# Mutations in a Helical Minibinder Against a Response Regulatory Domain

The target is the response regulatory domain-containing protein from Ignavibacteria.

Target sequence: MEAKPKILVLEDDDIIKQVYRALFTKTSEFDLVFCKNDTEIQEELAKNHFDLFLIDLGLGQGKDGVEIIRDLRQIEEYRTTPIMVITAYTTMKDERDCLIAGATKFIRKPFDNNKIRNEIKNLTANIS

Starting minibinder, the initial template: NFNIEEFEKKYKEYEKLPPRERKRKGKELKIEIVKFLVENEELLKKGEVDEDLWEKAVSYAFNL

A model of the two together, with the target as the first chain:
Amino acid sequence: MEAKPKILVLEDDDIIKQVYRALFTKTSEFDLVFCKNDTEIQEELAKNHFDLFLIDLGLGQGKDGVEIIRDLRQIEEYRTTPIMVITAYTTMKDERDCLIAGATKFIRKPFDNNKIRNEIKNLTANIS
Amino acid sequence: NFNIEEFEKKYKEYEKLPPRERKRKGKELKIEIVKFLVENEELLKKGEVDEDLWEKAVSYAFNL
């Protein structure tokens, strides 16, 4: 019996949450848990184990994203857990800072739907 | 009654806007396309929605 990978999605826009659900509507491969901010992330970490973190950043949120990534990497359980950053708004500095903080992948919008599905599937493929 | 051709016409006009106006109009378009996704989710699961249309809608919604 295989358990679905559990993915924590940081996204504070209720509209975008529905897009993430729609991205995977045809498959039931993943368990998506949405958090609006770091407080909700900490509450979920106390209740669940996550196999991937998906950090969706809006305009001007790069600094907050870096802090969240660093905080996740301070947690021994999540030192190597995949962290994917997705954003429409980025500078080369934002990308570099996220990767240095410990992000596994940094993806700029626009992107191909199947590319994102495949990246998430590949990053979670080691779940047993 | 979502019409992808009418949506794509609006999208082309949106692409011509200055960046600040594009951000605002993009959110309006995103709301429109996401409404389609929400209203048709169950029909998609039943195989009653054109899958190419669905993929286009998700792509627009995700990248707007």

Every structure and every effect on binding described here comes from a structure prediction model and its scoring of the interface; nothing was measured in the laboratory.

## Glu41→Leu, Glu51→Arg and Asn63→Asp

This variant combines Glu41→Leu, Glu51→Arg and Asn63→Asp, and it is predicted to bind much worse than the starting design, which remains the template. In the template, Glu51 on helix 3 forms a salt bridge with target Lys26. Asn63, near the end of the same helix, rests against target Pro110 and hydrogen-bonds through its side chain to the backbone of Phe111. Glu41 on helix 2 only grazes target Thr25. The model no longer places the variant confidently on the target. Arginine at position 51 would set positive charge against Lys26, a likely contributor, although the three mutations cannot be separated.

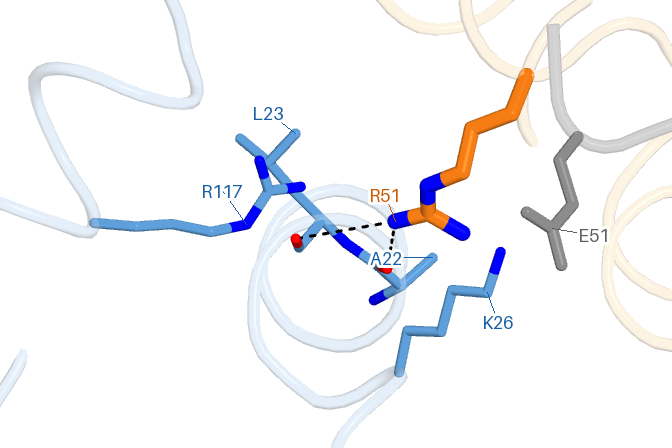
Close-up of Glu51→Arg, with the old side chain in gray, the new one in orange and target residues Ala22, Leu23, Lys26 and Arg117 in blue. In every panel, a dashed line is a polar contact in that particular model; the text follows the consensus of the predictions, so the two can differ.

## Lys23→Gln, Val58→Met and Asn63→Tyr

With Lys23→Gln, Val58→Met and Asn63→Tyr together, predicted binding is reduced, and the template is retained. Met58 on helix 3 keeps the contacts of Val58 with target Ala22, Leu23 and Asn113 and adds Val19. Tyr63 still lies against Pro110 but loses the side-chain hydrogen bond to the backbone of Phe111. On helix 2, Gln23 gives up a marginal contact with target Leu59. One position gains contact while two lose it, and this balance does not reveal which mutation is responsible.

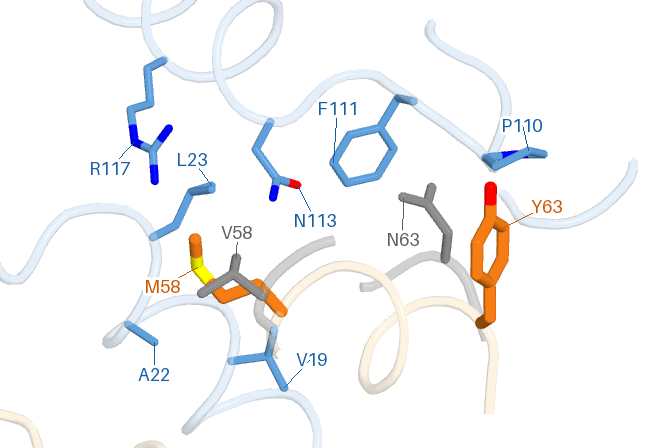
Close-up of Val58→Met and Asn63→Tyr, with target residues Val19, Ala22, Leu23, Pro110, Phe111, Asn113 and Arg117.

## Val34→Ala, Leu44→Arg and Ser59→Asp

The variant carrying Val34→Ala, Leu44→Arg and Ser59→Asp scores below the template, which is kept. Some contacts are gained: Asp59 on helix 3 hydrogen-bonds to both the side chain and the backbone of target Asn113, where Ser59 made only slight contact, and the binder's Lys30 forms a salt bridge with target Asp13. Others are lost. On helix 2, Ala34 keeps Ile15 but not Gln18, and Arg44 keeps Lys26 but not Thr25. Arg44 also brings like charge close to Lys26, which may outweigh the new polar contacts, though the combination leaves this unproven.

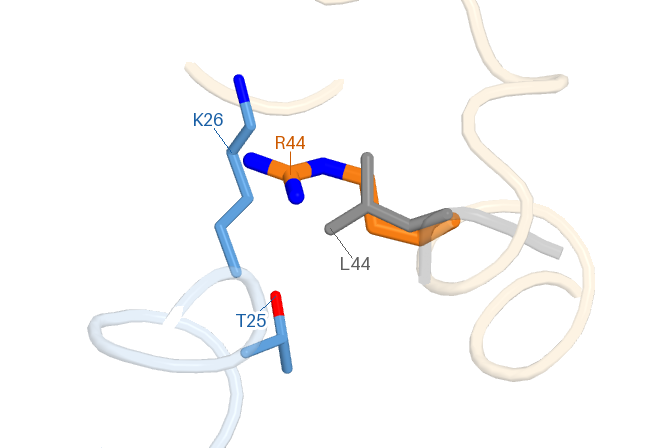
Close-up of Leu44→Arg beside target residues Thr25 and Lys26.

## Glu55→Lys

Glu55→Lys, made alone, is predicted to destabilize the complex severely, so the template does not change. Glu55 lies on helix 3 and is one of the most connected residues of the binder: it forms a salt bridge with target Arg117 and hydrogen-bonds to Asn113 through both its side chain and its backbone. With lysine in its place, the model finds no dependable binding arrangement. The mutation reverses the charge facing Arg117, so repulsion probably replaces attraction there. As the only mutation, it accounts for the whole predicted loss.

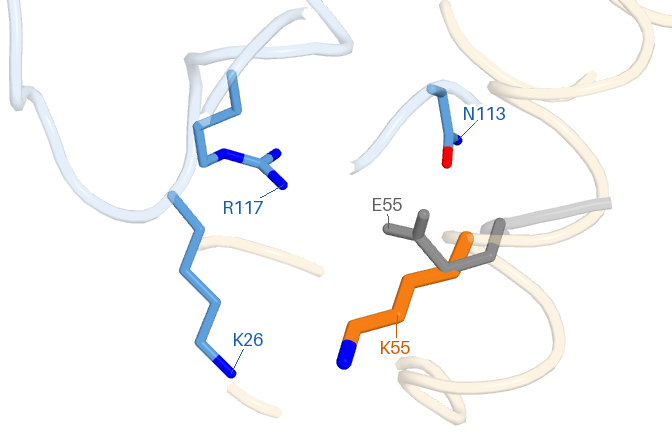
Close-up of Glu55→Lys, with target residues Lys26, Asn113 and Arg117.

## Val34→Ala, Leu37→Asp and Glu41→Lys

Val34→Ala, Leu37→Asp and Glu41→Lys are combined on helix 2, and predicted affinity decreases sharply; the template stands. Val34 normally sits against target Ile15 and Gln18, Leu37 covers Ala22, and Glu41 lightly touches Thr25. None of these contacts can be read reliably in the variant, because its predicted pose is uncertain. A charged aspartate is poorly suited to the apolar contact that Leu37 makes with Ala22, which may explain part of the loss. The separate contributions remain unknown.

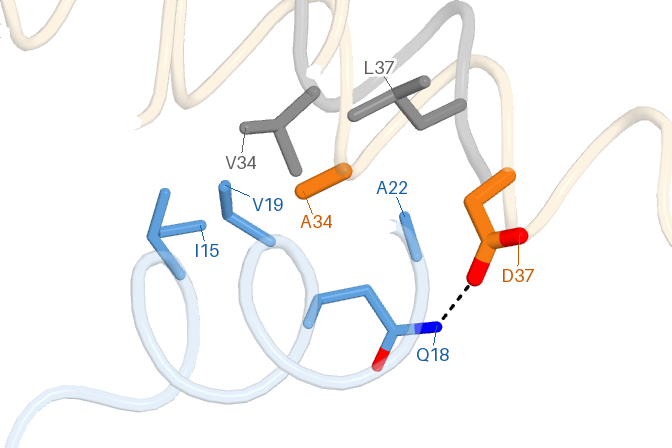
Close-up of Val34→Ala and Leu37→Asp, with target residues Ile15, Gln18, Val19 and Ala22.

## Leu37→Ala, Glu41→Arg and Ser59→Ile

Here Leu37→Ala, Glu41→Arg and Ser59→Ile are introduced together, and the variant scores far below the template, which is not replaced. Leu37 again loses its side chain's cover over target Ala22, this time to a smaller residue that remains apolar. Glu41 has its charge reversed near Thr25, and Ser59, which lies close to target Asn113, becomes a bulky hydrocarbon. The model does not settle on a trustworthy complex. Less apolar surface at position 37 is one plausible factor, but the data do not isolate it.

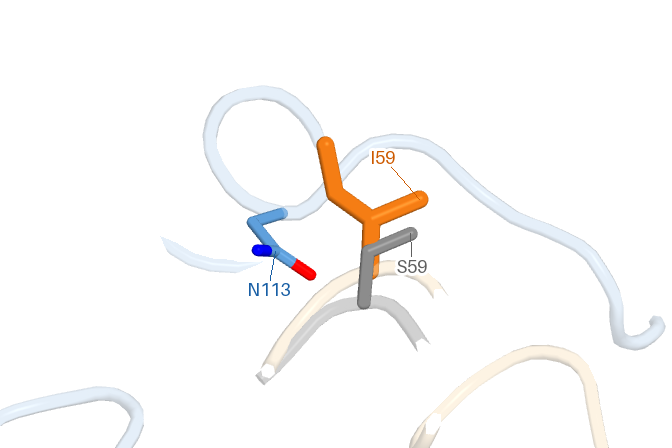
Close-up of Ser59→Ile near target residue Asn113, with the variant laid onto the pose of the earlier design.

## Trp54→Met

Trp54→Met is a single mutation, and the variant is predicted to bind much worse; the template is unchanged. Trp54, on helix 3, lies against target Ala22 and hydrogen-bonds through its side chain to that residue's backbone. Methionine is also apolar, but its side chain has no N–H group to offer and lacks the broad aromatic surface of tryptophan. Losing both features probably explains why the predicted complex is no longer well defined. Because nothing else was altered, the large loss belongs to this position.

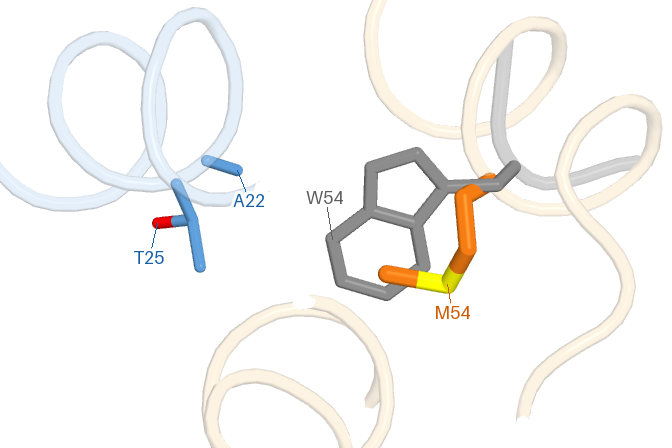
Close-up of Trp54→Met, with target residues Ala22 and Thr25.

## Ile31→Leu, Val38→Ile and Ala61→Ile

Ile31→Leu, Val38→Ile and Ala61→Ile all exchange one apolar residue for another, yet together they greatly reduce predicted binding, and the template is retained. Ile31 and Val38 on helix 2 touch target Ile15 and Gln18, respectively, while Ala61 on helix 3 rests against Val19. The variant has no reliably predicted interface. Ala61→Ile adds the most bulk, so crowding near Val19 is a reasonable suspicion. The result does not show whether that mutation alone would be enough.

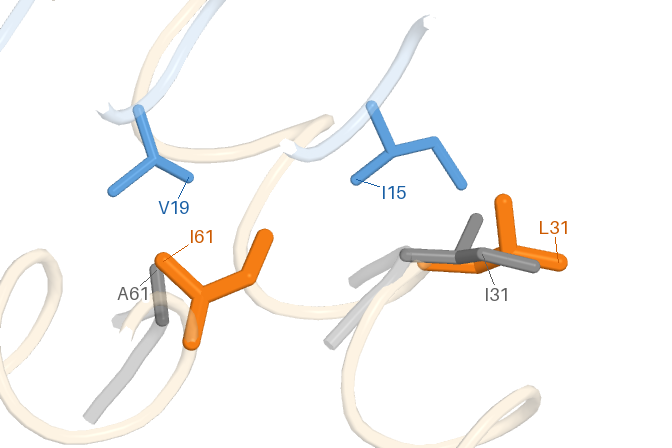
Close-up of Ala61→Ile and Ile31→Leu, with target residues Ile15 and Val19.

## Lys27→Arg

Lys27→Arg alone improves predicted binding, and this variant becomes the new template. Lys27 on helix 2 has no steady contact with the target. Arg27, by contrast, forms a salt bridge with target Asp13 and lies against Ile15. The positive charge is the same in both residues, so charge alone cannot account for the gain. The larger arginine side chain appears better able to engage the acidic Asp13 from this position.

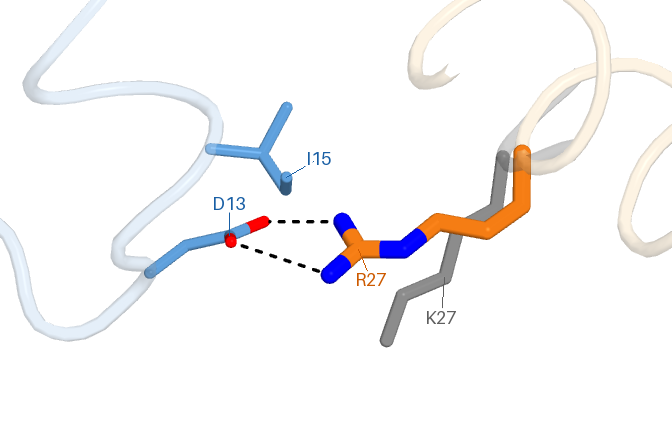
Close-up of Lys27→Arg, with target residues Asp13 and Ile15.

## Lys30→Leu

Lys30→Leu, added to the Arg27 design, is predicted to stabilize the complex further, and the variant is carried forward as the template. The residue sits on helix 2 and touches target Ile15 and Ile16 both before and after the mutation. What differs is its character: leucine matches these two isoleucines without burying a charge, which probably favours binding. Away from the mutation, the binder's Pro19 and Arg20 gain contacts with target Tyr89 and Leu59, respectively, and these may also contribute.

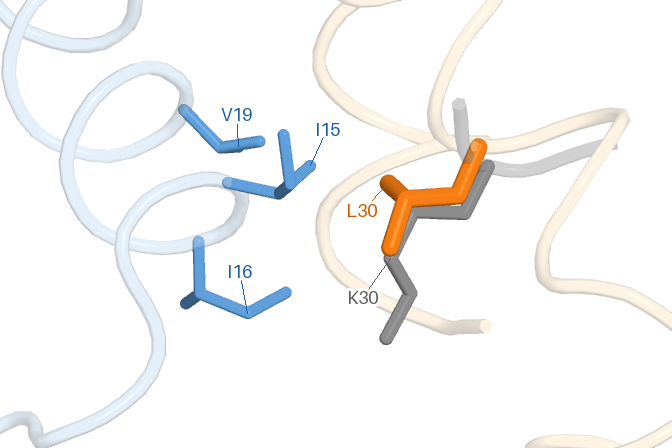
Close-up of Lys30→Leu, with target residues Ile15, Ile16 and Val19.

## Asn63→Gln

Asn63→Gln leaves predicted binding essentially unchanged, so the template is kept. Gln63 still lies against target Pro110, but the side-chain hydrogen bond from Asn63 to the backbone of Phe111 disappears. Elsewhere, the binder's Glu41 gains contact with target Thr25, while Arg20 loses Leu59. The model seems to place little weight on the hydrogen bond at position 63, or else the small changes around it compensate.

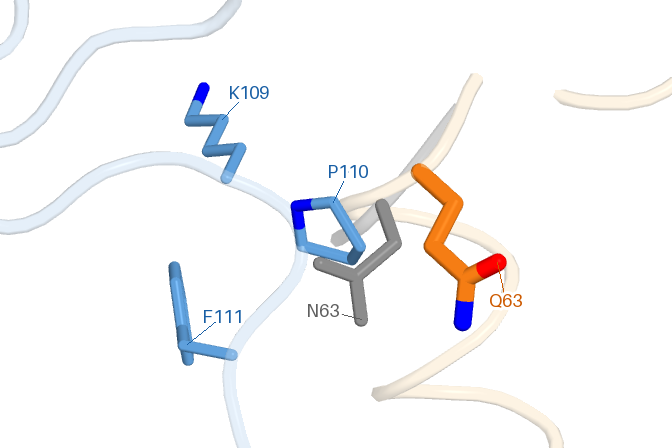
Close-up of Asn63→Gln, with target residues Lys109, Pro110 and Phe111.

## Leu44→Ala, Glu51→Asp and Ala61→Gly

The variant with Leu44→Ala, Glu51→Asp and Ala61→Gly scores above the template and takes its place. Asp51 preserves the salt bridge with target Lys26. Ala44 is left with only slight contact to Thr25 and Lys26, and Gly61 only brushes Ile16 and Val19. Trp54 gains contact with Lys26, whereas the binder's Pro19, Arg20 and Lys45 lose their contacts with Tyr89, Leu59 and Thr25. Overall, more contacts are lost than gained, so the contacts do not readily explain the improvement, nor can it be assigned to one mutation.

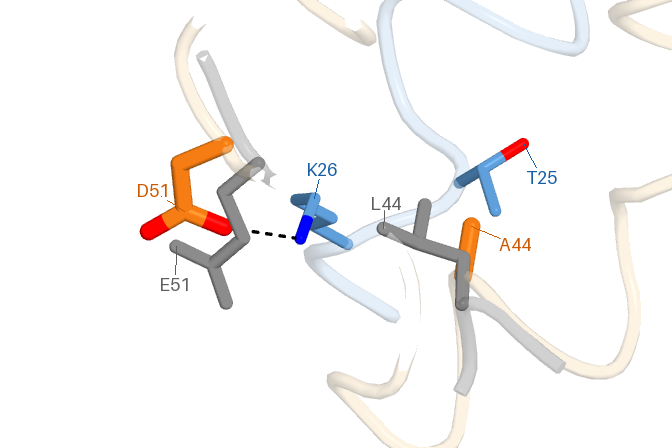
Close-up of Leu44→Ala and Glu51→Asp, with target residues Thr25 and Lys26.

## Ser59→Ala

For Ser59→Ala, the predicted affinity is about the same as that of the template, which stays in place. Ser59 on helix 3 makes only slight contact with target Asn113, and Ala59 does likewise. Removing the hydroxyl group costs little, presumably because it takes no part in a hydrogen bond with the target.

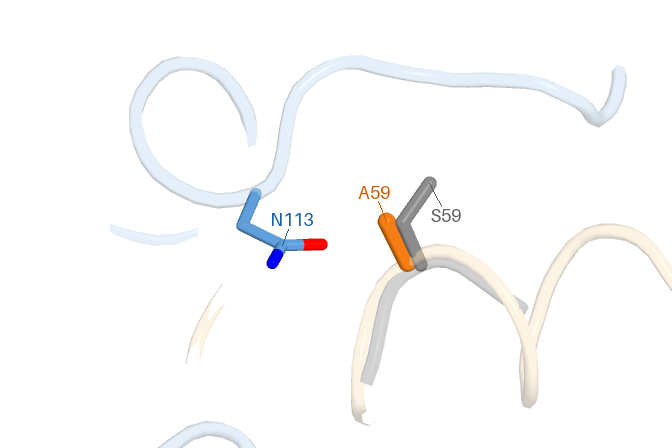
Close-up of Ser59→Ala near target residue Asn113.

## Arg27→Tyr, Trp54→Tyr and Glu55→Asp

Arg27→Tyr, Trp54→Tyr and Glu55→Asp together give a variant that is predicted to bind worse, and the template is not updated. Tyr27 keeps Ile15 but loses the salt bridge with target Asp13. Tyr54 keeps Ala22 but loses the hydrogen bond to its backbone, along with contacts to Thr25 and Lys26. Asp55, however, retains the polar contacts with Asn113 and Arg117. The losses at positions 27 and 54 are therefore the likelier causes, although the mutations were not tested apart.

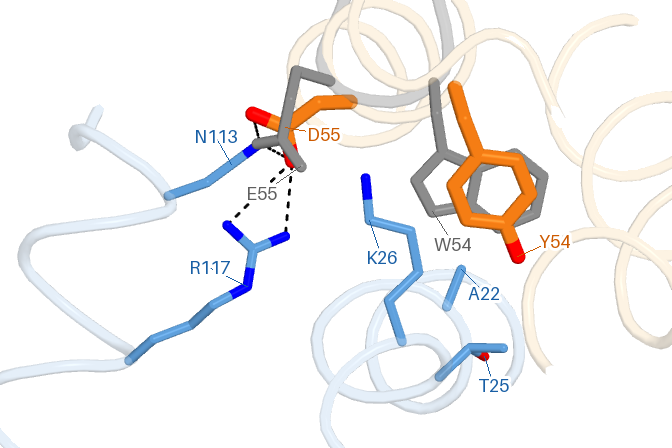
Close-up of Trp54→Tyr and Glu55→Asp, with target residues Ala22, Thr25, Lys26, Asn113 and Arg117.

## Glu41→Gly, Trp54→Met and Phe62→Trp

Glu41→Gly, Trp54→Met and Phe62→Trp are made together, and the variant falls far below the template, which remains in use. Met54 has no steady contact with the target, in contrast to Trp54, which reaches Ala22, Thr25 and Lys26. On helix 3, Trp62 keeps Val19, Tyr20 and Leu23, but exchanges Phe111 for Ile86 and Lys109. Gly41 still makes slight contact with Thr25. The loss of the Trp54 contacts is a probable major cause, while the effect of the larger aromatic residue at position 62 remains unresolved.

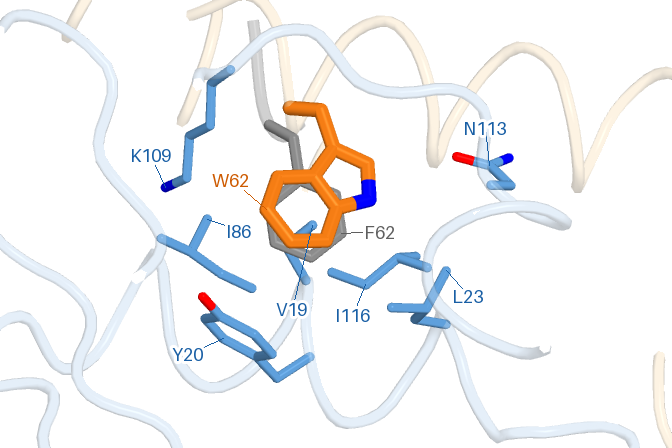
Close-up of Phe62→Trp, with target residues Val19, Tyr20, Leu23, Ile86, Lys109, Asn113 and Ile116.

## Arg27→Ala, Gly61→Gln and Asn63→Ser

Combining Arg27→Ala, Gly61→Gln and Asn63→Ser strongly reduces predicted binding, and the template is left as it was. Ala27 cannot form the salt bridge that Arg27 makes with target Asp13. Gln61 puts a larger, polar side chain where glycine only brushes Ile16 and Val19, and Ser63 replaces a residue with slight contacts to Lys109, Pro110 and Phe111. The model gives no confident arrangement for the variant. The missing charge at position 27 probably matters, but its share cannot be determined.

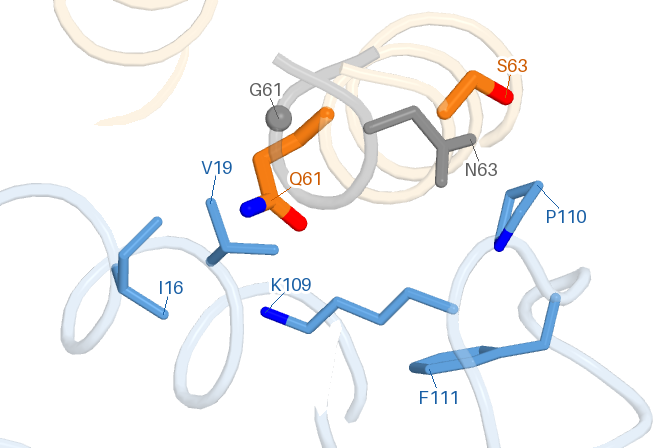
Close-up of Gly61→Gln and Asn63→Ser, with target residues Ile16, Val19, Lys109, Pro110 and Phe111.

## The Best-Scoring Design

The best design overall is the one that carries Lys27→Arg, Lys30→Leu, Leu44→Ala, Glu51→Asp and Ala61→Gly. Its predicted binding is far better than that of the starting minibinder, and its interface is predicted with confidence.

Final sequence: NFNIEEFEKKYKEYEKLPPRERKRKGRELLIEIVKFLVENEELAKKGEVDDDLWEKAVSYGFNL

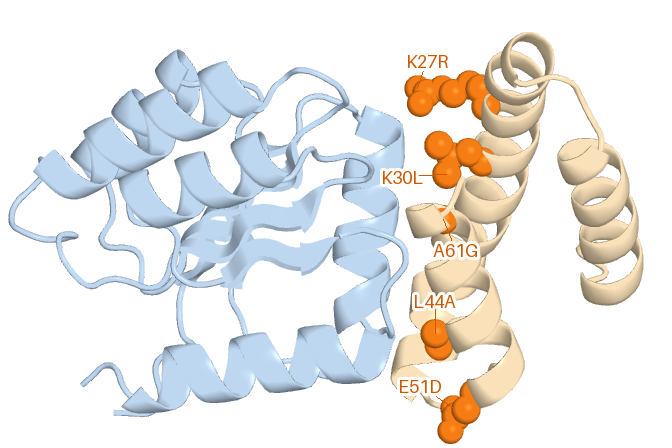
The whole final complex, with the target in pale blue, the binder in pale orange and the side chains that differ from the start shown as orange spheres.

## What This Target Favours in a Binder

The predictions favour two binder helices that combine apolar contact with well-placed charge. On helix 2, position 27 favours arginine, which pairs with target Asp13, and position 30 favours leucine against Ile15 and Ile16; each gain was seen in isolation. Val34, Leu37 and Val38 extend the apolar surface towards Ile15, Gln18 and Ala22. Replacements at these positions accompanied losses, but always in combinations.

On helix 3, Trp54 and Glu55 have the clearest support. Position 54 favours tryptophan, for its contacts and its hydrogen bond to the backbone of Ala22, and methionine alone is heavily penalized. Position 55 favours glutamate facing Asn113 and Arg117, where lysine alone is equally unwelcome. An acidic residue also suits position 51, opposite Lys26. Phe62 fills an apolar region formed by Val19, Tyr20, Leu23 and Phe111, and Val58 supports it beside Ala22 and Leu23.

Positions 59 and 63 are more permissive, at least towards alanine and glutamine, respectively. The predictions advise against positive charge near Lys26 or Arg117 and, more tentatively, against charge at position 37 or bulk at position 61, where glycine appears in the best design.